How does a binder grip a site where oily side chains lie among negative charges? That was the problem posed by the NEAT domain of hemin/hemoglobin-binding protein 1 from Listeria monocytogenes serovar 1/2a. Its site combined methionine, tryptophan and several tyrosines, which generally benefit from being covered, with aspartates, which need water or a polar partner.

The target sequence was: LKDGTYSVDYTVIQGDSDSASMANDYFDKPATVTVNGGKSTVSLQVNHSKWITGLWVEGNAVSVTSKNASSDTRKVSFPVSTLSNPVNAKIKVDIDDDDLNYHHEYQIKLRFDEGSAKAL

The starting binder, a nanobody of 122 residues, was: AVQLQASGGGFVQPGGSLRLSCAASGFTISPPVMGWFRQAPGKEREFVSAIGLSSGSTYYADSVKGRFTISRDNSKNTVYLQMNSLRAEDTATYYCAASYINLFDEENVAYWGQGTQVTVSS

Computed backbone of the complex, before any changes:
């Protein structure tokens, strides 16, 4: 892609498969991708923000750029090494309540549909 | 207390059909994913199918794709597994399960139901 800002569709897939992950439902579509000097930075929104206590892309924790408490969402930003192959990521879910003590990490990949890119 | 109440198992001939139901109750925080595992005698418990309760997205193990259909009725907090074209290798105890992230691995399961037996035999 040329330098610029794009709306890009994506799917969250399983860490060990090309099939969609159940974690895909936590990720709102599309993503915004900014290309600058051949480097891509992705911005996207996750829902159930209170439960999603960690998100790492290519080993690095994502930057939180905004939160919306009323919709329980947040926007995150992170660099990616490529848009043409799935990008490794990890999601952490933590839920603590009187009857629930649920803490799990799950390996995922982000598969961007580069052909869906629309200049903004 | 959380309950996942599975029903609908039974004995059926090969090629037949059964419909499993799993009614959920007692959640303080409702899990967004429900589905089914199965365990045949002498085998490890394996993933069968799952559905995202909000999105309706469905997931199937390769061994059941095209034969099993998972669905939900959110007004009844119930998921269903329609099992068609049953084979002897589908014989197993079927367990309803719920999770907050995924059901591909049993280690991620937050809640298990009691099993219901499905037996496919001539």
């Amino acid at each position: 892609l040329k330098d610029g800002t794009y709306s890009v569709d994506y799917t969250v897939i399983q860490g060990d498969s090309d099939s969609a992950s159940m974690a895909n439902d936590y990720f709102d579509k599309p993503a915004t991708v900014t290309v600058n000097g051949g480097k891509s930075t992705v911005s996207l929104q996750v829902n159930h923000s209170k439960w999603i206590t960690g998100l790492w892309v290519e080993g690095n924790a994502v930057s939180v750029t905004s939160k919306n408490a009323s919709s329980d969402t947040r926007k995150v930003s992170f660099p990616v090494s490529t848009l043409s192959n799935p990008v490794n990521a990890k999601i952490k879910v933590d839920i603590d309540d009187d009857d629930l003590n649920y803490h799990h990490e799950y390996q995922i990949k982000l598969r961007f549909d580069e052909g869906s890119a629309k200049a903004l | 207390a959380v309950q996942l109440q599975a029903s609908g198992g039974g004995f059926v001939q090969p090629g037949g059909s059964l419909r499993l139901s799993c009614a959920a109750s007692g959640f303080t925080i409702s899990p967004p994913v429900m589905g089914w595992f199965r365990q045949a005698p002498g085998k490890e418990r394996e993933f069968v199918s799952a559905i995202g309760l909000s999105s309706g997205s469905t997931y199937y193990a390769d061994s059941v794709k095209g034969r099993f259909t998972i669905s939900r009725d959110n007004s009844k907090n119930t998921v269903y597994l329609q099992m068609n074209s049953l084979r002897a290798e589908d014989t197993a105890t079927y367990y309803c399960a719920a999770s907050y992230i995924n059901l591909f691995d049993e280690e991620n399961v937050a809640y298990w139901g009691q099993g219901t037996q499905v037996t496919v035999s001539s």

All structures and binding outcomes here came from computational prediction, and none was measured. Residues are numbered sequentially along each chain, without an antibody numbering scheme.

In the starting model, the binder's CDR1 loop lay against target Trp51 and Asp97, CDR2 met the stretch from target Ala20 to Asp25, and CDR3 spread over much of the nonpolar surface. Each design was made from the best one so far, called the incumbent, and compared with it.

With S57Y, the predicted affinity was lower than that of the starting nanobody. Ser57, in the binder's CDR2, had only grazed target Asp25. The tyrosine variant could not be placed reliably on the target, so the cause was unclear, although a bulky ring may have been hard to accommodate there. Serine stayed.

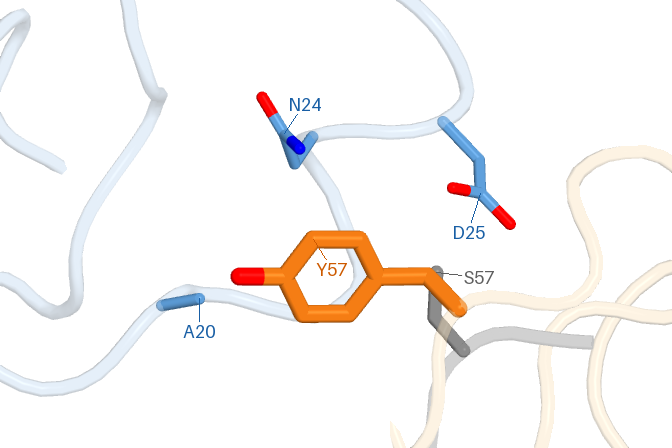
The S57Y change near target Ala20, Asn24 and Asp25, with the old side chain in gray, the new one in orange and target residues in blue. Dashes in these pictures mark polar contacts in a single prediction; the discussion ignores those that don't recur across predictions.

The takeaway for N102Y was that modelled binding deteriorated sharply. Asn102, in the binder's CDR3, had rested against target Met22 and Tyr106. A tyrosine might seem a natural partner for those two, yet no trustworthy arrangement of the complex emerged. Perhaps the space suited a compact amide better than a large ring. The change was discarded.

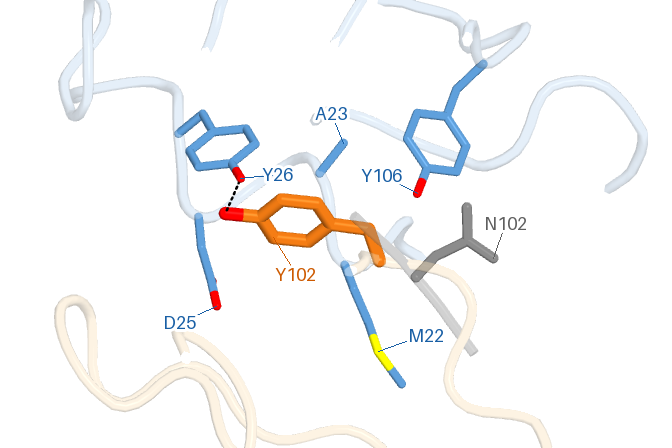
The N102Y change with target Met22, Ala23, Asp25, Tyr26 and Tyr106.

Given N102P, the design was expected to fall far short of the incumbent in binding. Again the model gave no dependable picture of what replaced the asparagine's contacts with target Met22 and Tyr106. Proline is compact, but it restricts the backbone and cannot donate a hydrogen bond, either of which could have disturbed CDR3. The binder kept Asn102.

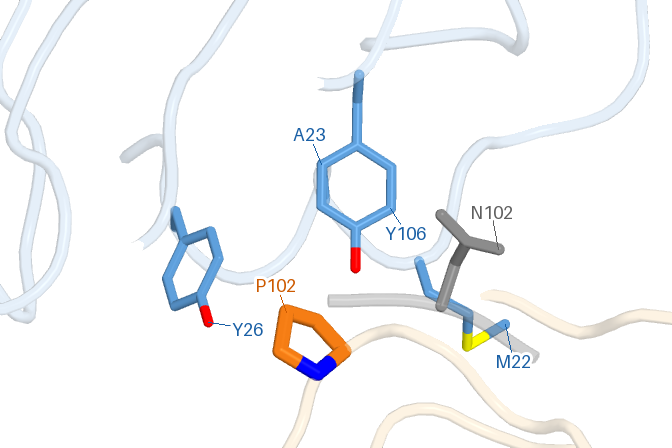
The N102P change with target Met22, Ala23, Tyr26 and Tyr106.

Predicted binding with Y100L worsened greatly. The binder's Tyr100, in CDR3, had nestled among target Trp51, Ile95, Leu100 and Tyr102 and made a backbone hydrogen bond to target Tyr26. The leucine variant's position on the target was uncertain. Since leucine is hydrophobic too, the likely lesson was that this hollow called for the reach and flat face of a ring. Tyrosine was retained.

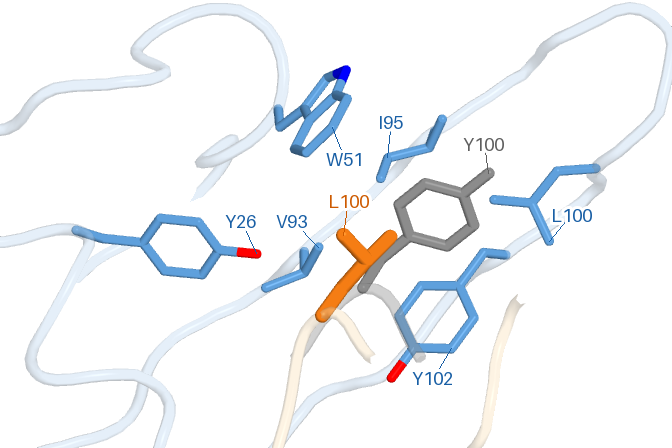
The Y100L change among target Tyr26, Trp51, Val93, Ile95, Leu100 and Tyr102.

The T28R design's computed affinity was higher than the incumbent's. Thr28, in the binder's CDR1, had scarcely reached target Asp97 and Asp99. The longer, positively charged arginine lay against Asp97 and formed a salt bridge with it, while binder Ile29 gained contact with target Ile95. Closer engagement of this acidic loop plausibly helped in this background. The design became the incumbent.

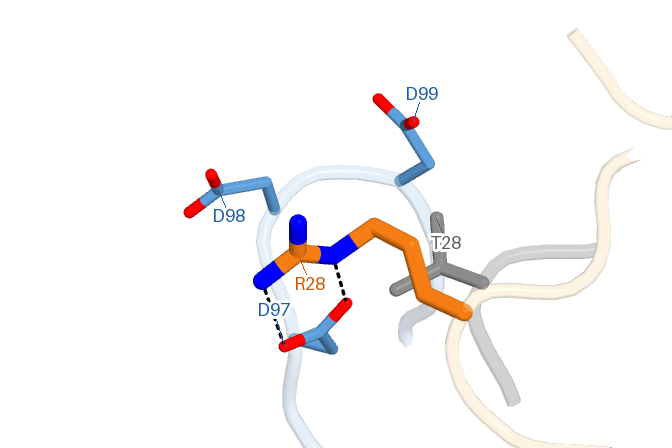
The T28R change beside target Asp97, Asp98 and Asp99.

For F104K, the upshot was that predicted binding held steady. The binder's Phe104, in CDR3, had leaned on target Gln14 and Met22, whereas lysine made a hydrogen bond to Gln14. Elsewhere, binder Arg28 spread onto target Asp98 and Asp99, binder Glu107 gained a backbone hydrogen bond to target His104, and binder Ile29 left target Ile95. Gains and losses may have cancelled, and the change was not carried forward.

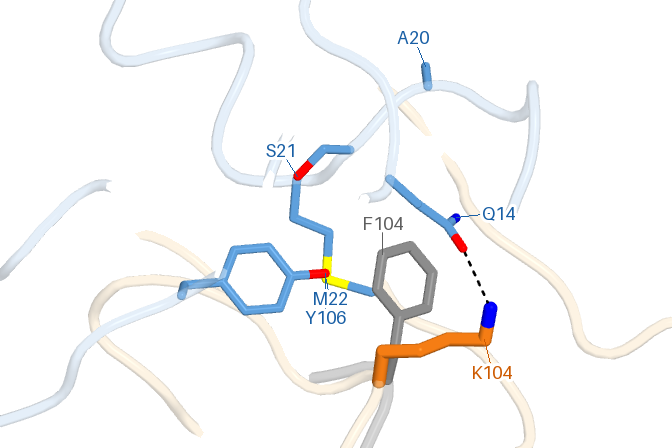
The F104K change with target Gln14, Ala20, Ser21, Met22 and Tyr106.

Given V33F, the design was expected to surpass the incumbent in binding by a wide margin. In the incumbent, CDR1's Val33 had only brushed target Met22. Phenylalanine pressed against Met22, Asp25 and Tyr26, all in a helical part of the target. Its ring probably filled space that the short valine had left open, offering a broad nonpolar face to the methionine and tyrosine. The incumbent now carried T28R+V33F.

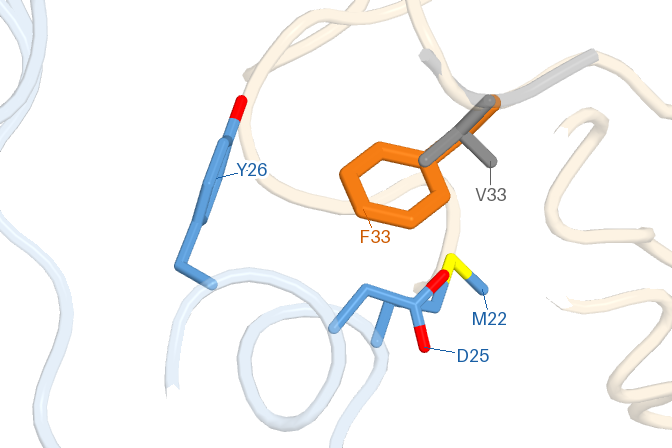
The V33F change beside target Met22, Asp25 and Tyr26.

Modelled binding with N108T improved. The binder's Asn108, in CDR3, had made a backbone hydrogen bond to target Tyr102 and a hydrogen bond to target His104. Threonine preserved the backbone bond and packed against the histidine instead. An exposed hydrogen bond competes with water, so close contact with the ring may have been worth more. The incumbent became T28R+V33F+N108T.

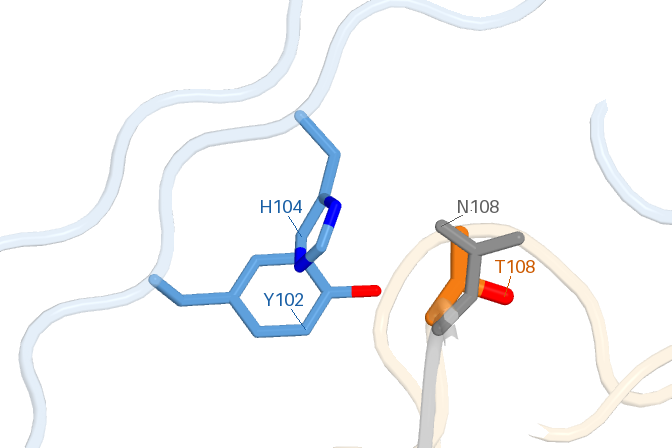
The N108T change beside target Tyr102 and His104.

With L103V, the predicted affinity appeared about the same as the incumbent's. Both leucine and valine at this CDR3 position touched target Met22. Binder Arg28 gained a salt bridge to target Asp98 and binder Asn102 a hydrogen bond to target Tyr106, but binder Phe47 and Thr108 lost their packing against target Met22 and His104, respectively. Either aliphatic side chain seemed adequate, and leucine stayed.

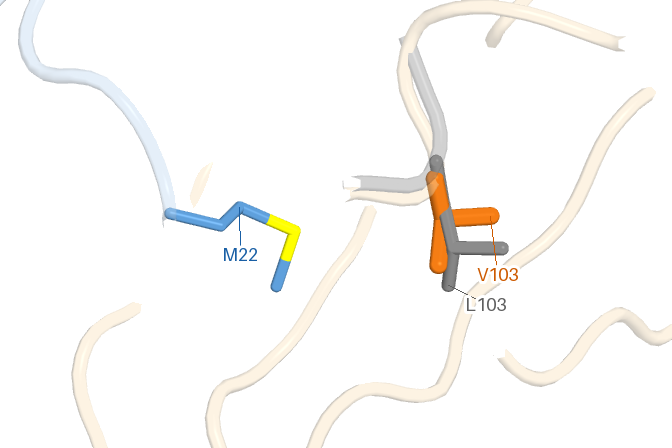
The L103V change next to target Met22.

The takeaway for R28T, which restored the original CDR1 residue, was that computed binding held steady. The salt bridge to target Asp97 gave way to simple contact between threonine and that aspartate. Binder Tyr111 picked up target Leu100, while binder Pro32 lost target Trp51. The arginine's earlier advantage thus seemed to depend on the rest of the binder, a reminder that the effects of changes need not add up. The incumbent kept Arg28.

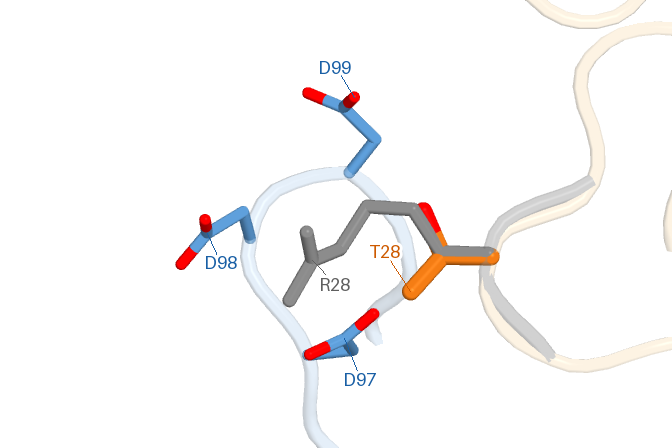
The R28T change beside target Asp97, Asp98 and Asp99.

Given F33N, the design was expected to bind less well than the incumbent. Asparagine at this CDR1 position still met target Met22 but gave up the ring's contacts with target Asp25 and Tyr26. New polar links, including one from binder Asn102 to target Ser21, apparently did not make up for the reduced coverage of the helix. Phenylalanine was retained.

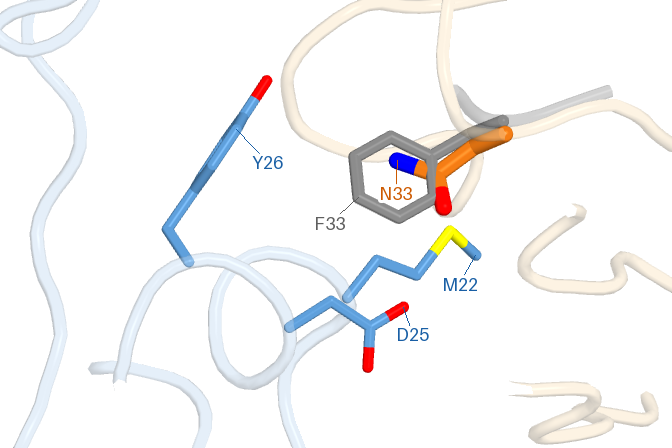
The F33N change with target Met22, Asp25 and Tyr26.

Predicted binding with P32Y worsened severely. Tyrosine touched target Trp51 as the binder's Pro32 had, but contacts shifted around it in CDR1. Binder Arg28 lost its salt bridge to target Asp97, and binder Ile29 came away from target Trp51 and Asp97. Although binder Pro31 and Leu53 found new contacts with target Trp51 and Asp25, respectively, the rigid proline had probably supported a more favorable loop shape. The change was dropped.

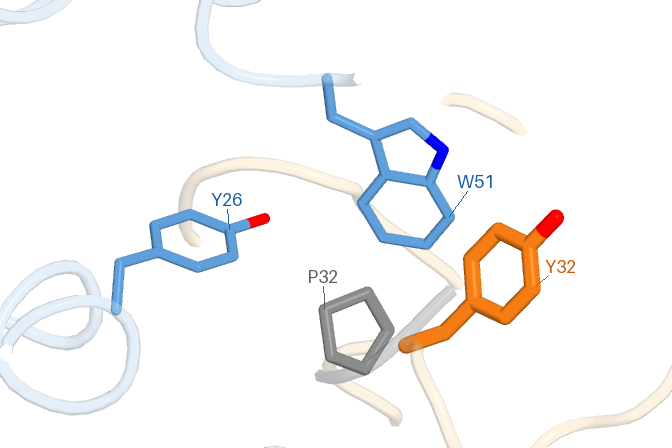
The P32Y change near target Tyr26 and Trp51.

When N102P was tried on the current incumbent, the modelled affinity was far lower. This time the contacts could be read: proline touched target Met22 and Tyr106, as asparagine had, and added target Ala23. However, binder Ile101 lost target Tyr106, and binder Thr108 no longer lay against target His104. Proline may have fitted locally while distorting the rest of CDR3. Asparagine stayed.

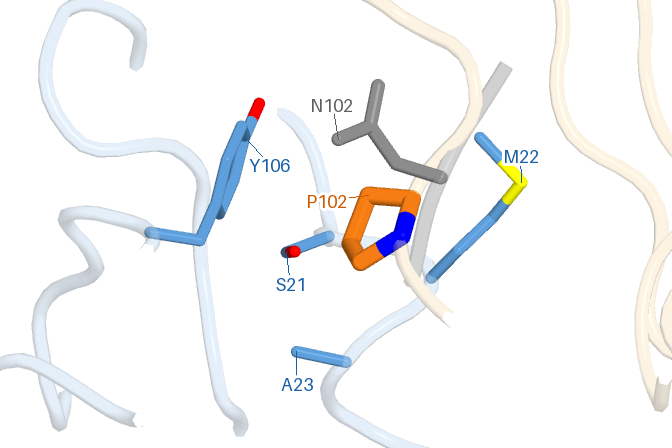
The N102P change with target Ser21, Met22, Ala23 and Tyr106.

For F33L, the upshot was that predicted binding deteriorated. Leucine kept this CDR1 position hydrophobic, yet like asparagine it reached only target Met22 and missed target Asp25 and Tyr26. Taken with the original valine, these designs suggested that the size and shape of the ring mattered beyond oiliness alone. The binder kept Phe33.

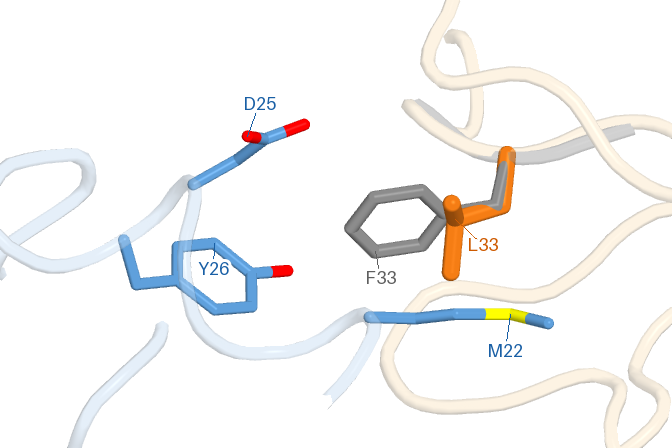
The F33L change with target Met22, Asp25 and Tyr26.

Given E107H, the design was expected to roughly equal the incumbent in binding. Glutamate and histidine at this CDR3 position each made only glancing contact with target His104, which may explain why removing the negative charge mattered little. Some packing by binder Tyr59 and Ile101 was lost, and binder Arg28 gained a salt bridge to target Asp98. The incumbent stood.

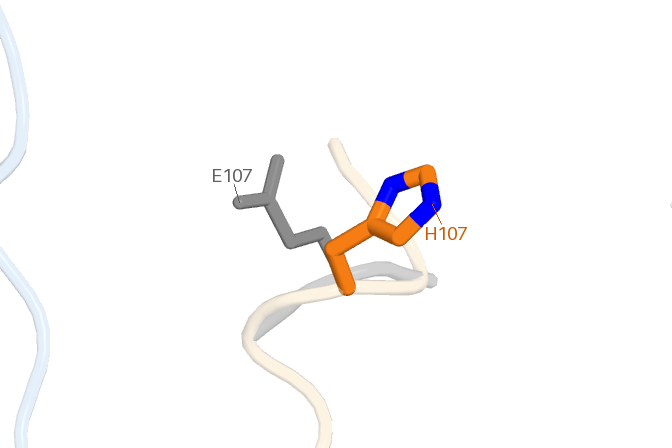
The E107H change, with no target residue near enough to be drawn.

Computed binding with I101V worsened. The binder's Ile101, in CDR3, had lain across the target's strand residues Val93, Tyr102, His104 and Tyr106. Valine, a carbon smaller, lost His104 while gaining a backbone hydrogen bond to target Tyr102, and binder Arg28 switched its salt bridge from target Asp97 to Asp99. Isoleucine probably filled this surface more completely, and it was retained.

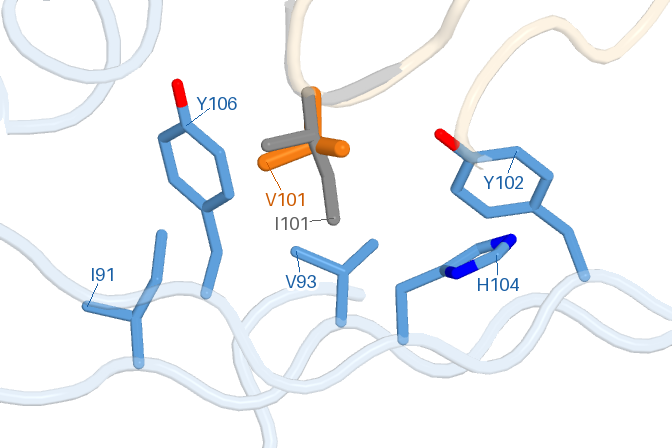
The I101V change among target Ile91, Val93, Tyr102, His104 and Tyr106.

The A110Y design's predicted affinity was lower than the incumbent's. The binder's Ala110, in CDR3, had touched only target Tyr102. Tyrosine reached target Leu100, Asn101 and Tyr102 and hydrogen-bonded to the backbone of target Asp99 and Asn101. These richer contacts did not explain the result, although binder Ile101 did lose its hold on target His104. Alanine stayed.

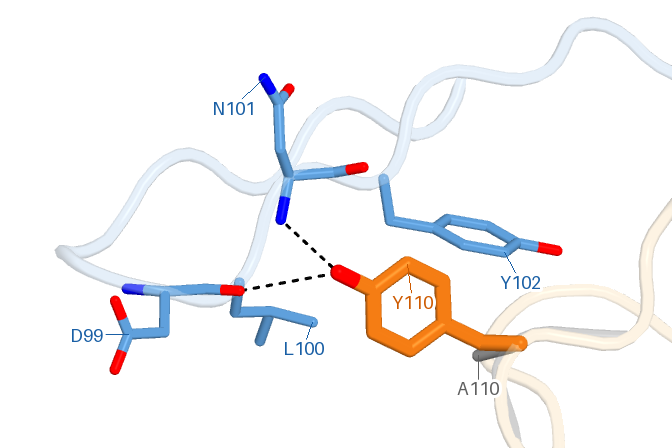
The A110Y change with target Asp99, Leu100, Asn101 and Tyr102.

The takeaway for T108H was that modelled binding held steady. Like threonine, histidine at this CDR3 position made the backbone hydrogen bond to target Tyr102 and lay against target His104. It also reached target Tyr106, with no evident benefit, suggesting that the shared contacts were the useful ones. Threonine was kept.

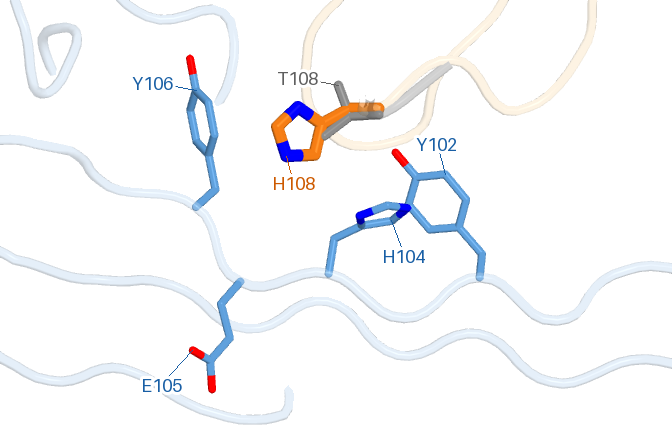
The T108H change with target Tyr102, His104, Glu105 and Tyr106.

The best design overall was T28R+V33F+N108T. It was predicted to bind far better than the starting nanobody, and its interface was modelled with confidence.

Its sequence was: AVQLQASGGGFVQPGGSLRLSCAASGFRISPPFMGWFRQAPGKEREFVSAIGLSSGSTYYADSVKGRFTISRDNSKNTVYLQMNSLRAEDTATYYCAASYINLFDEETVAYWGQGTQVTVSS

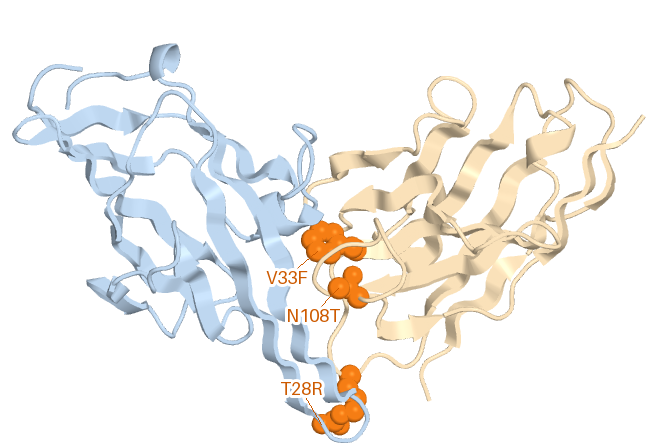
The whole final complex, with the target in pale blue, the binder in pale orange and the side chains changed by T28R+V33F+N108T as orange spheres.

Against this target, the predictions favored well-fitted nonpolar side chains at the heart of the interface. They preferred an aromatic ring at binder position 33 to cover target Met22, Asp25 and Tyr26, tyrosine at binder position 100 to sit among target Trp51, Ile95, Leu100 and Tyr102, and isoleucine at binder position 101 to span the target's strands. At binder position 108, they favored a residue such as threonine or histidine that packed against target His104 while keeping the backbone bond to target Tyr102. Arginine at binder position 28 suited the acidic loop, though its benefit depended on context, and binder positions 103, 104 and 107 tolerated the alternatives tried.

The predictions argued against shrinking the side chains at binder positions 33, 100 and 101, and against putting a bulky tyrosine in place of the binder's Ser57 or Ala110. They also strongly favored keeping the binder's Pro32 and Asn102, compact residues that may have helped their loops present neighboring side chains to the target.